Engineer: One arginine stands out on this target, a long, positively charged side chain with binder residues gathered around it. What is the target, and what are the sequences?

Analyst: It is a DNA-binding transcriptional regulator of the MarR family, from Oxalobacteraceae. The binder is a small protein that meets it through two helices. Every structure and every effect on binding discussed here is a computer prediction, not a measurement.

Target: MSNPPPLFTLDTYQIEESIGYLLARSRAMLVKSSDESLMQYGITHAQGAILLMLSTGKYSTAADLARETYTDAASTKRMIDRLVARDLIKREPCANDRRLMKLHLTASGVELSKLVPQAFCGVLNKHFSAFSAEEIGFLKSMLRRLLASNAPPEKTH

Starting binder: MSEEERRREAILKALAELFLAIMYEIDALDQGMSALERAIDRLEKEGGGGSGEKIEEYRRRYDEYDEEADFLEKASEAVFKAYQEVKALA

In silico complex, binder last:
Amino acid sequence: MSNPPPLFTLDTYQIEESIGYLLARSRAMLVKSSDESLMQYGITHAQGAILLMLSTGKYSTAADLARETYTDAASTKRMIDRLVARDLIKREPCANDRRLMKLHLTASGVELSKLVPQAFCGVLNKHFSAFSAEEIGFLKSMLRRLLASNAPPEKTH
Amino acid sequence: MSEEERRREAILKALAELFLAIMYEIDALDQGMSALERAIDRLEKEGGGGSGEKIEEYRRRYDEYDEEADFLEKASEAVFKAYQEVKALA
């Protein structure tokens, strides 16, 4: 038996039906709604995500945040600078490496970070209101499988 | 919902849209600054004796973008403050 035919061919390609287009449009819609929901606190979805990630205790440097968000380090640093200027984040030198700056939420940053998950959940519940829990489960499973099957090999120093 | 409340909600929506428009422009300036940083880094590693003039030009452009982003950040803060004041009128 020969190889099965490819799932994606030139003669069947339509941009509005492509997986890449659908994912990009879906993300753009959720981002817009998240920005609209978080504006009541004077932040964007990207700023909210940074505050939330810092609140977990799993991320503490600009490099950690840039890597997790797939954003270039310079842009991430500038966003962090603006959050520092707004007294939502503080920088402290790392005791083990004086060149490394550790990031901490301020008291205001902590309070705001507690509101971010509610806003994100509200947006998701609104846009997925016509979906069943089973359909959401399938969607997550397919996206996780896509990501796991194509994860770049871990880099070593 | 009263006419006054509908008007207040329309104003709040307009202020929210303005705030986000300003934040999106700041993001565009940040992308421009990142591109300038990459161009300067490339010239510093690969450029010859003439690249100093181009590096100076790119640094000037970076500073202009940075200054505009600082102004827009202050504008976004003013818009958010107005949003909070209108919201408190209820």

The arginine is the target's Arg78. In the starting design, binder residues Asp30, Met33, Ser34 and Glu37, all in helix 1, meet it. Arg82 and Arg86 lie further along the same target helix. A second patch, Met39 to Ile43, faces binder residues such as Phe19 and Phe80.

Engineer: The starting design is the baseline, then. Take E77M first. Glu77, in helix 2, only grazes the target's Arg86. Does E77M reduce the binder's affinity for the target?

Analyst: No, predicted affinity seems to increase, so this mutant becomes the baseline. Met77 now packs against Arg86, and binder Leu20 gains contact with the target's Met39. Probably the flexible, nonpolar methionine makes better use of the arginine's long side chain.

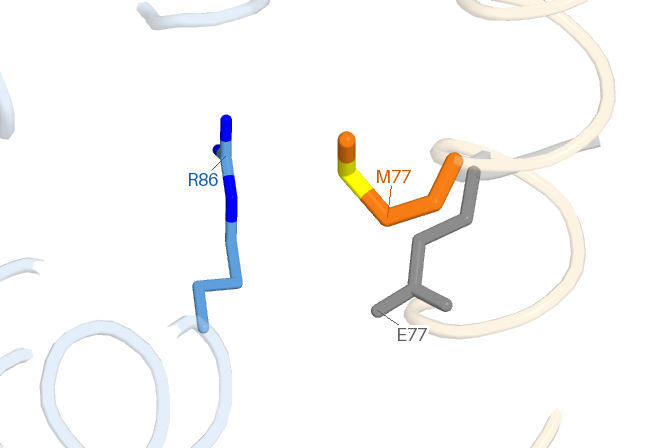
Close-up of E77M, with the old side chain gray, the new one orange and the target's Arg86 blue. These views use one predicted model apiece and draw its polar contacts as dashes; only those that persist from model to model count as bonds in the text.

Engineer: Next, M33Y, E37R and E73K together. Met33 packs on Arg78, Glu37 forms a salt bridge with it, and Glu73, in helix 2, packs on Arg82. Where does this mutant stand relative to the baseline?

Analyst: Far behind it, by prediction, so the baseline stays. The model gives no trustworthy placement for the complex, so no new contacts can be read. Lys73 would bring positive charge towards Arg82, which may contribute, but the three mutations can't be separated.

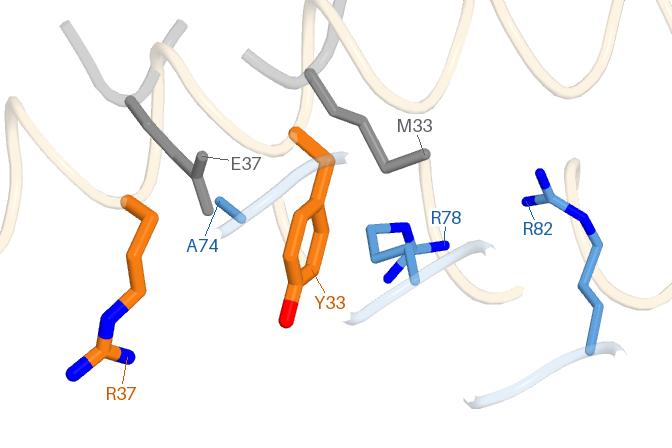
Close-up of M33Y and E37R, with the target's Ala74, Arg78 and Arg82.

Engineer: Now F19I, S34Y and F80H. Phe19 packs on the target's Met39, Gly42 and Ile43. Ser34 hydrogen-bonds to Asp72, Ser75 and Arg78. Phe80, in helix 2, packs on Gln40, Tyr41 and Gly42. Does the mutant bind less or more avidly than the baseline?

Analyst: Much less avidly, according to the prediction, and the baseline is unchanged. Again the complex can't be placed reliably. That leaves no contacts to explain the drop, and nothing to show which mutation causes it.

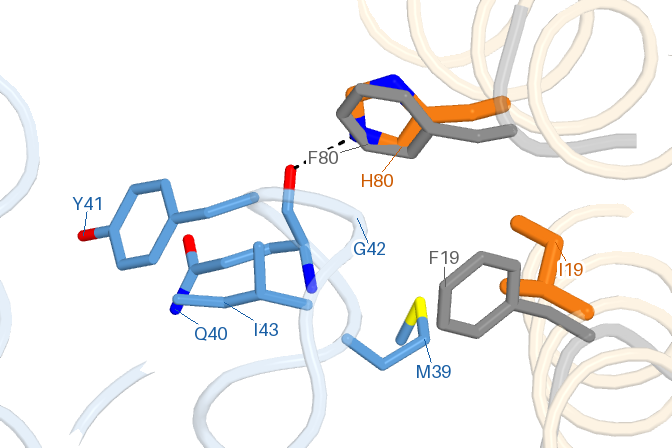
Close-up of F19I and F80H, with the target's Met39, Gln40, Tyr41, Gly42 and Ile43.

Engineer: Then E44R, E73F and F80L. Glu44 has no steady contact with the target, Glu73 packs on Arg82, and Phe80 covers Gln40, Tyr41 and Gly42. Better, worse or tie?

Analyst: A predicted tie, so the baseline holds. Arg44 still touches nothing steadily. Phe73 spreads over Arg82, Ala85 and Arg86, while Leu80 keeps only Gly42. The wider contact at 73 may offset the loss at 80, though the trio can't prove it.

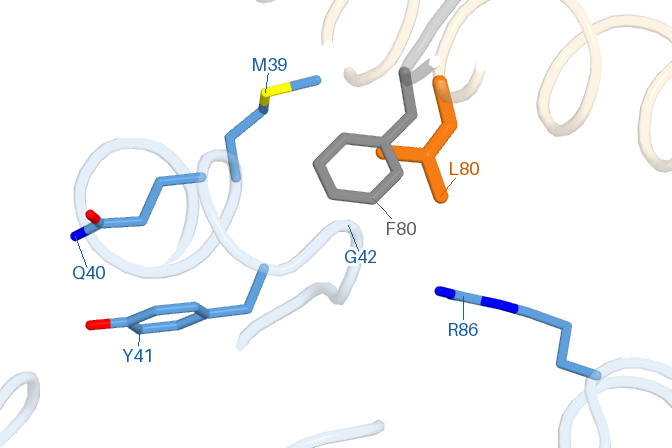
Close-up of F80L, with the target's Met39, Gln40, Tyr41, Gly42 and Arg86.

Engineer: What about F19Y, R38K and K87N? Phe19 packs on Met39, Gly42 and Ile43. Arg38 makes no steady contact, and Lys87, in helix 2, just brushes Gln40. How would you characterise binding?

Analyst: Impaired, by prediction, so the baseline remains. Tyr19 gains hydrogen bonds to the backbone of Gly42 and to Arg86, but loses Ile43. Lys38 and Asn87 make no steady contact, and Leu20 lets go of Met39. Perhaps the new polar contacts don't repay the lost packing.

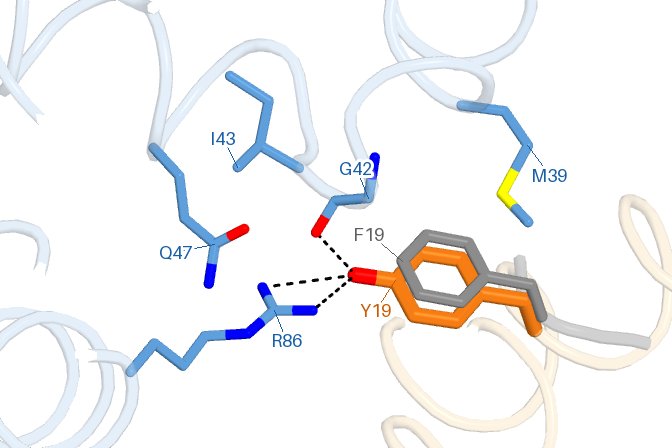
Close-up of F19Y, with the target's Met39, Gly42, Ile43, Gln47 and Arg86.

Engineer: Next come R7I, E73F and Y83W. Arg7 has no steady contact, Glu73 packs on Arg82, and Tyr83, in helix 2, packs on Met39. Does this combination reduce affinity?

Analyst: No, affinity is predicted to increase, and this mutant becomes the baseline. Phe73 reaches Arg82, Ala85 and Arg86, and Trp83 covers Gln40 as well as Met39. Ile7 still touches nothing steadily, and Leu20 loses Met39. The larger aromatic surfaces probably help, but the credit belongs to the set.

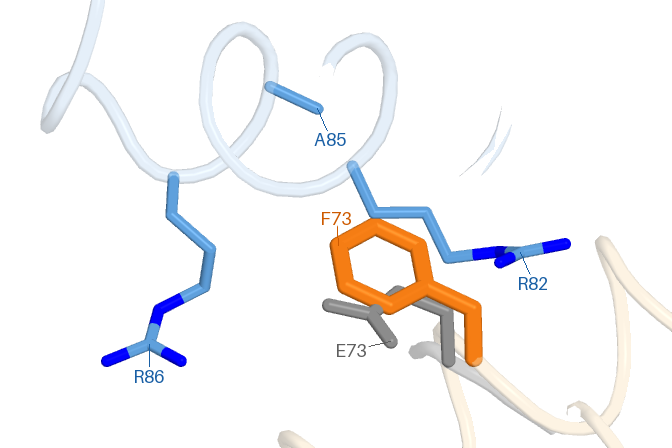
Close-up of E73F, with the target's Arg82, Ala85 and Arg86.

Engineer: Let's go back to the arginines with D30A and S34L. Asp30 forms salt bridges with Arg78 and Arg82, packs on Arg78, and hydrogen-bonds to it through its own backbone. Ser34 hydrogen-bonds to Asp72, Ser75 and Arg78. Where does this mutant stand?

Analyst: Far behind the baseline, the prediction says, so nothing is carried forward. Ala30 only skims Ser75, and Leu34 packs on Asp72 without any hydrogen bonds. Phe19 also loses Ile43, and Ile26 loses Arg82. A likely reason is that uncharged, nonpolar side chains can't answer the arginines' charge, though the two mutations share the blame.

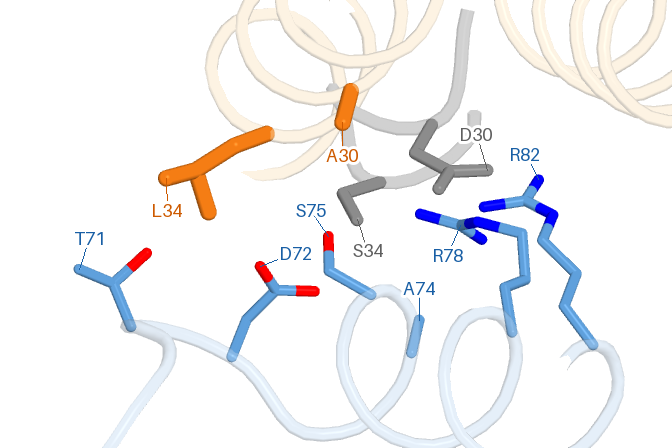
Close-up of D30A and S34L, with the target's Thr71, Asp72, Ala74, Ser75, Arg78 and Arg82.

Engineer: Now F80H by itself. Phe80 still packs on Gln40, Tyr41 and Gly42. Less avid than the baseline, or more?

Analyst: Equally avid, as predicted, so the baseline stays. His80 keeps that packing, adds Met39, and hydrogen-bonds to the backbone of Met39, Gln40 and Gly42. Histidine is both aromatic and polar, which may be why the swap costs nothing.

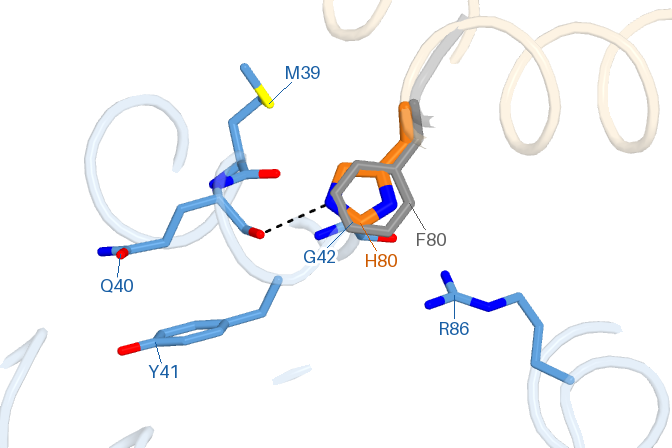
Close-up of F80H, with the target's Met39, Gln40, Tyr41, Gly42 and Arg86.

Engineer: A16S is a small change. Ala16, in helix 1, packs on Met39. Better, worse or tie?

Analyst: Tie, by prediction, and the baseline is kept. Ser16 packs on Met39 just as alanine did. The two side chains are close in size, which probably explains it.

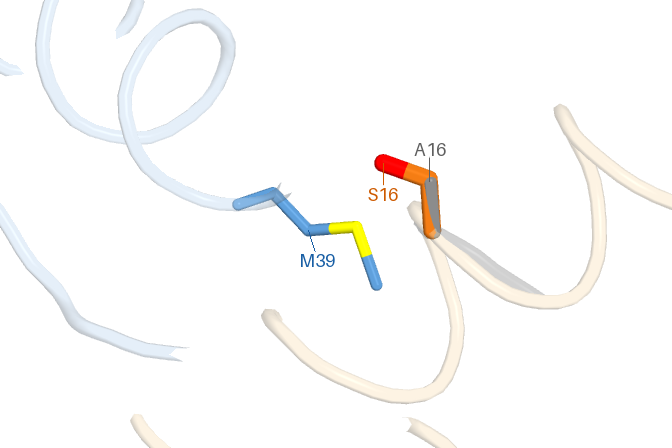
Close-up of A16S, with the target's Met39.

Engineer: L15H and F19M, then. Leu15 barely reaches Met39, while Phe19 packs on Met39, Gly42 and Ile43. What is the binding outcome?

Analyst: Severely impaired, in the prediction, so the baseline stands. His15 has no steady contact, and Met19 keeps Met39 and Gly42 but drops Ile43. Losing the aromatic ring at 19 may matter, yet the lost contacts look modest for so large a fall, and the pair isn't separated.

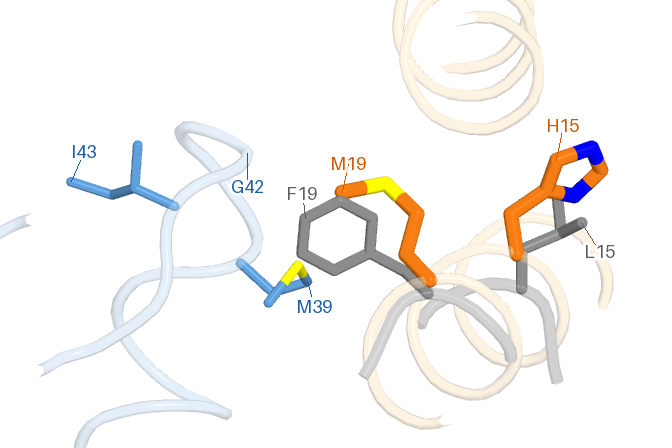
Close-up of L15H and F19M, with the target's Met39, Gly42 and Ile43.

Engineer: E37K reverses a charge beside the arginine. Glu37 forms a salt bridge with Arg78. Does this mutation reduce affinity?

Analyst: No, predicted affinity seems steady, and the baseline doesn't move. Lys37 makes no steady contact. The salt bridge is gone, as expected between two positive side chains, so it seems dispensable here, perhaps because Asp30 still pairs with Arg78.

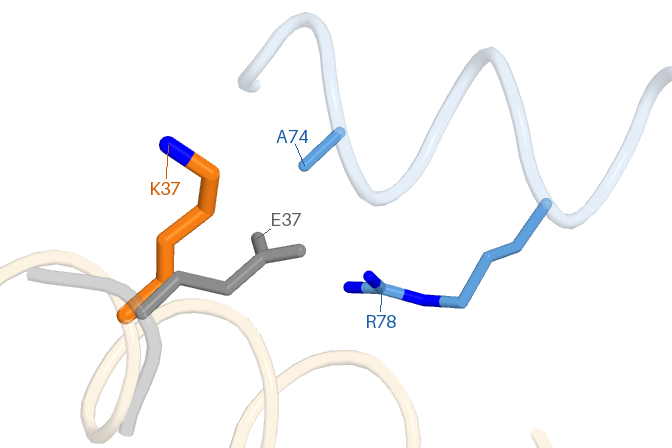
Close-up of E37K, with the target's Ala74 and Arg78.

Engineer: Back to position 80 with F80N alone. Phe80 packs on Gln40, Tyr41 and Gly42. Where does the mutant stand?

Analyst: Far behind the baseline, by prediction, so phenylalanine stays. Asn80 hydrogen-bonds to the backbone of Met39, and binder Gln84 gains one to the backbone of Gln40, but the packing disappears. Asparagine is probably too small and polar to replace the ring.

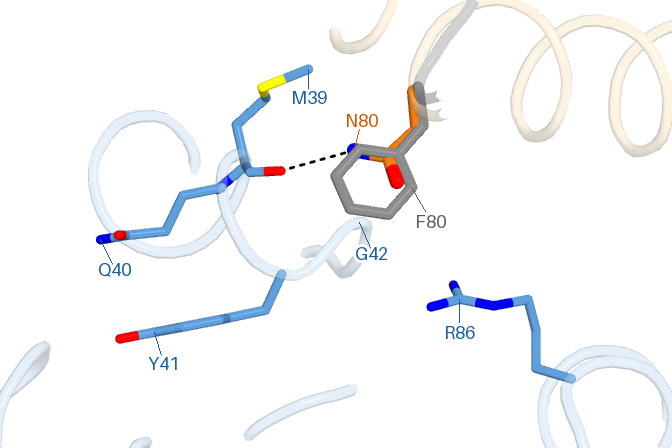
Close-up of F80N, with the target's Met39, Gln40, Tyr41, Gly42 and Arg86.

Engineer: Consider Y24F with I26W, both in helix 1. Tyr24 packs on and hydrogen-bonds to Asp35, and Ile26 packs on Arg82. Less avid, or more?

Analyst: Less avid, the model predicts, and the baseline is retained. Phe24 loses Asp35 altogether. Trp26 adds Met79 to Arg82, and binder Asp70 gains a salt bridge with Arg82. Meanwhile Asp30 gives up its salt bridge with Arg82 and its packing on Arg78, gaining a hydrogen bond to Ser75, which Ser34 loses. Without its hydroxyl, residue 24 can't hydrogen-bond to Asp35, a plausible part of the cost.

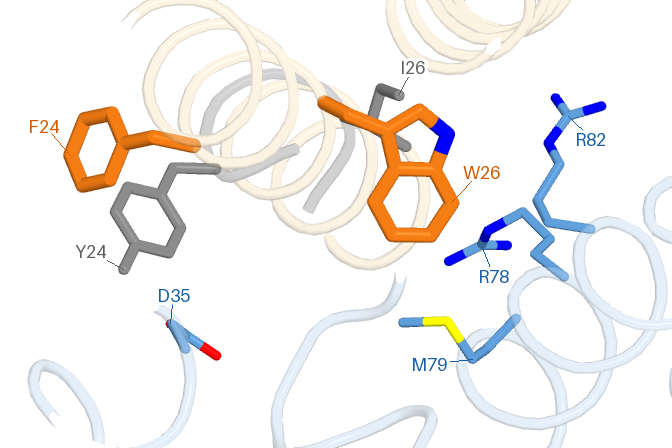
Close-up of Y24F and I26W, with the target's Asp35, Arg78, Met79 and Arg82.

Engineer: A16L, D30E and M77Q come together. Ala16 packs on Met39, Asp30 pairs with Arg78 and Arg82, and Met77 packs on Arg86. Better, worse or tie?

Analyst: Much worse, by prediction, so the baseline stays. Leu16 adds Glu36 to Met39, and Gln77 adds a hydrogen bond to Arg86. Glu30 keeps its salt bridge with Arg82 but loses the one with Arg78. The longer acid may suit this spot less well, but the contacts explain such a large drop only in part.

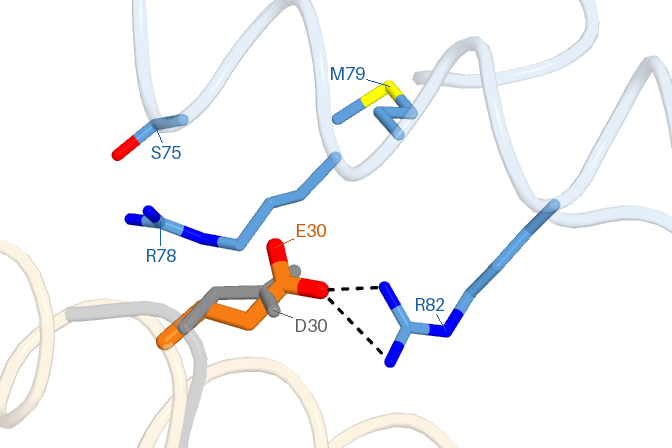
Close-up of D30E, with the target's Ser75, Arg78, Met79 and Arg82.

Engineer: Now M23E with F80H. Met23, in helix 1, packs on Thr44, and Phe80 packs on Gln40, Tyr41 and Gly42. How would you characterise binding?

Analyst: Improved, by prediction, and this mutant becomes the baseline. Glu23 still packs on Thr44 and adds a hydrogen bond to Gln47. His80 keeps the packing and hydrogen-bonds to the backbone of Gln40 and Gly42. Arg38 gains a salt bridge with the target's Asp72. F80H alone is level on the same background, so the gain seems to need M23E, perhaps because glutamate offers Gln47 a polar partner.

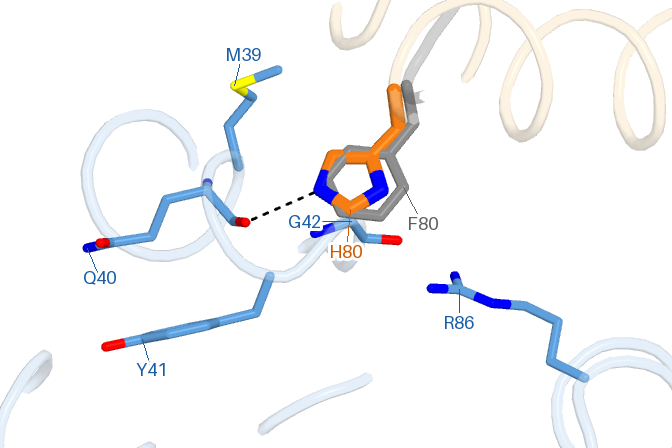
Close-up of F80H, with the target's Met39, Gln40, Tyr41, Gly42 and Arg86.

Engineer: Does A16S reduce affinity on this new baseline, where Ala16 still packs on Met39?

Analyst: No, affinity again seems steady in the prediction, and alanine stays. Ser16 keeps the Met39 contact, so the similar size of the two residues remains the likely reason.

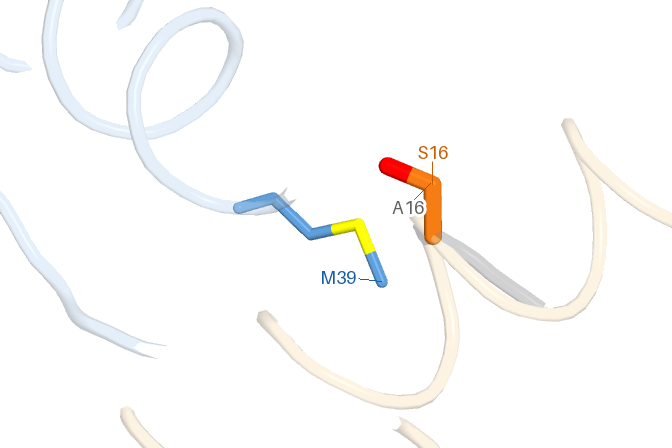
Close-up of A16S, with the target's Met39.

Engineer: And A16Y, E23D and H80N? Ala16 packs on Met39. Glu23 packs on Thr44 and hydrogen-bonds to Gln47. His80 packs on Gln40, Tyr41 and Gly42 and hydrogen-bonds to the backbone of Gln40 and Gly42. Where does this mutant stand?

Analyst: Far behind, by prediction, so the baseline is kept. Tyr16 gains Asp35 and hydrogen bonds to the backbone of Asp35 and Ile43. Asp23 loses Gln47, and Asn80 keeps only a hydrogen bond to the backbone of Gly42. Phe19 swaps Gly42 for Thr44, Leu20 loses Glu36, and Tyr24 no longer packs on Asp35. Asn80's lost packing probably contributes, as F80N suggests, but the shares can't be divided.

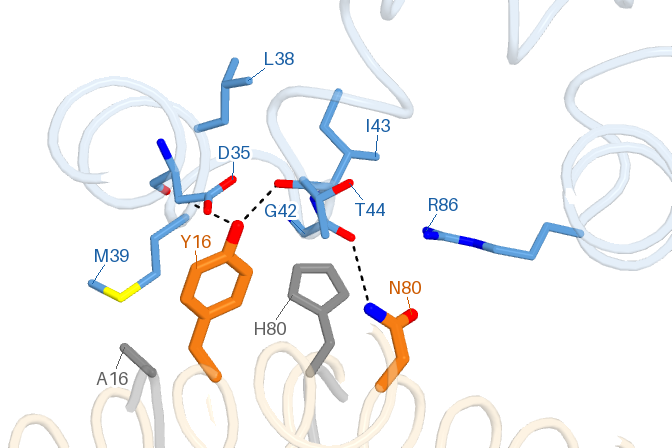
Close-up of A16Y and H80N, with the target's Asp35, Leu38, Met39, Gly42, Ile43, Thr44 and Arg86.

Engineer: Which design is best overall, and how does it compare with the start?

Analyst: The M23E, F80H mutant, which also carries E77M, R7I, E73F and Y83W. It is predicted to bind far better than the starting design.

Final binder: MSEEERIREAILKALAELFLAIEYEIDALDQGMSALERAIDRLEKEGGGGSGEKIEEYRRRYDEYDEEADFLFKASMAVHKAWQEVKALA

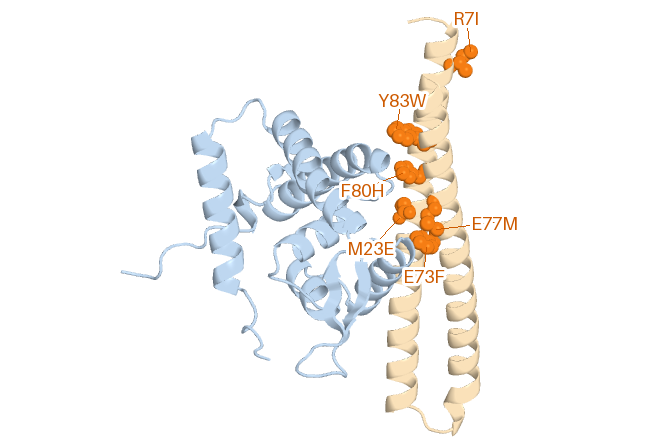
The whole final complex, with the target pale blue, the binder pale orange and the side chains that differ from the start as orange spheres.

Engineer: So what does this target want from a binder?

Analyst: The predictions favor an acid at 30 and a small polar residue at 34, facing Arg78 and its neighbours. Asp30 and Ser34 are the safest choices, although their replacements were only tried in groups. Glu37 is less critical, since lysine alone is tolerated there.

Along Arg82 and Arg86, nonpolar side chains look useful. Met77 is supported on its own, Phe73 only in company. Against the Met39 to Ile43 patch, keep Phe19, and keep position 16 small, as alanine or serine. Leucine and tyrosine at 16 appear only in poor combinations. Position 80 wants an aromatic ring, with phenylalanine and histidine level when swapped alone. Avoid asparagine there, even though it can hydrogen-bond. Trp83 arrives in a favorable set but isn't isolated.

At the edge, Tyr24 suits Asp35, and Glu23 suits Thr44 and Gln47. The broader lesson is that a new hydrogen bond doesn't reliably make up for lost packing or a lost charge pair.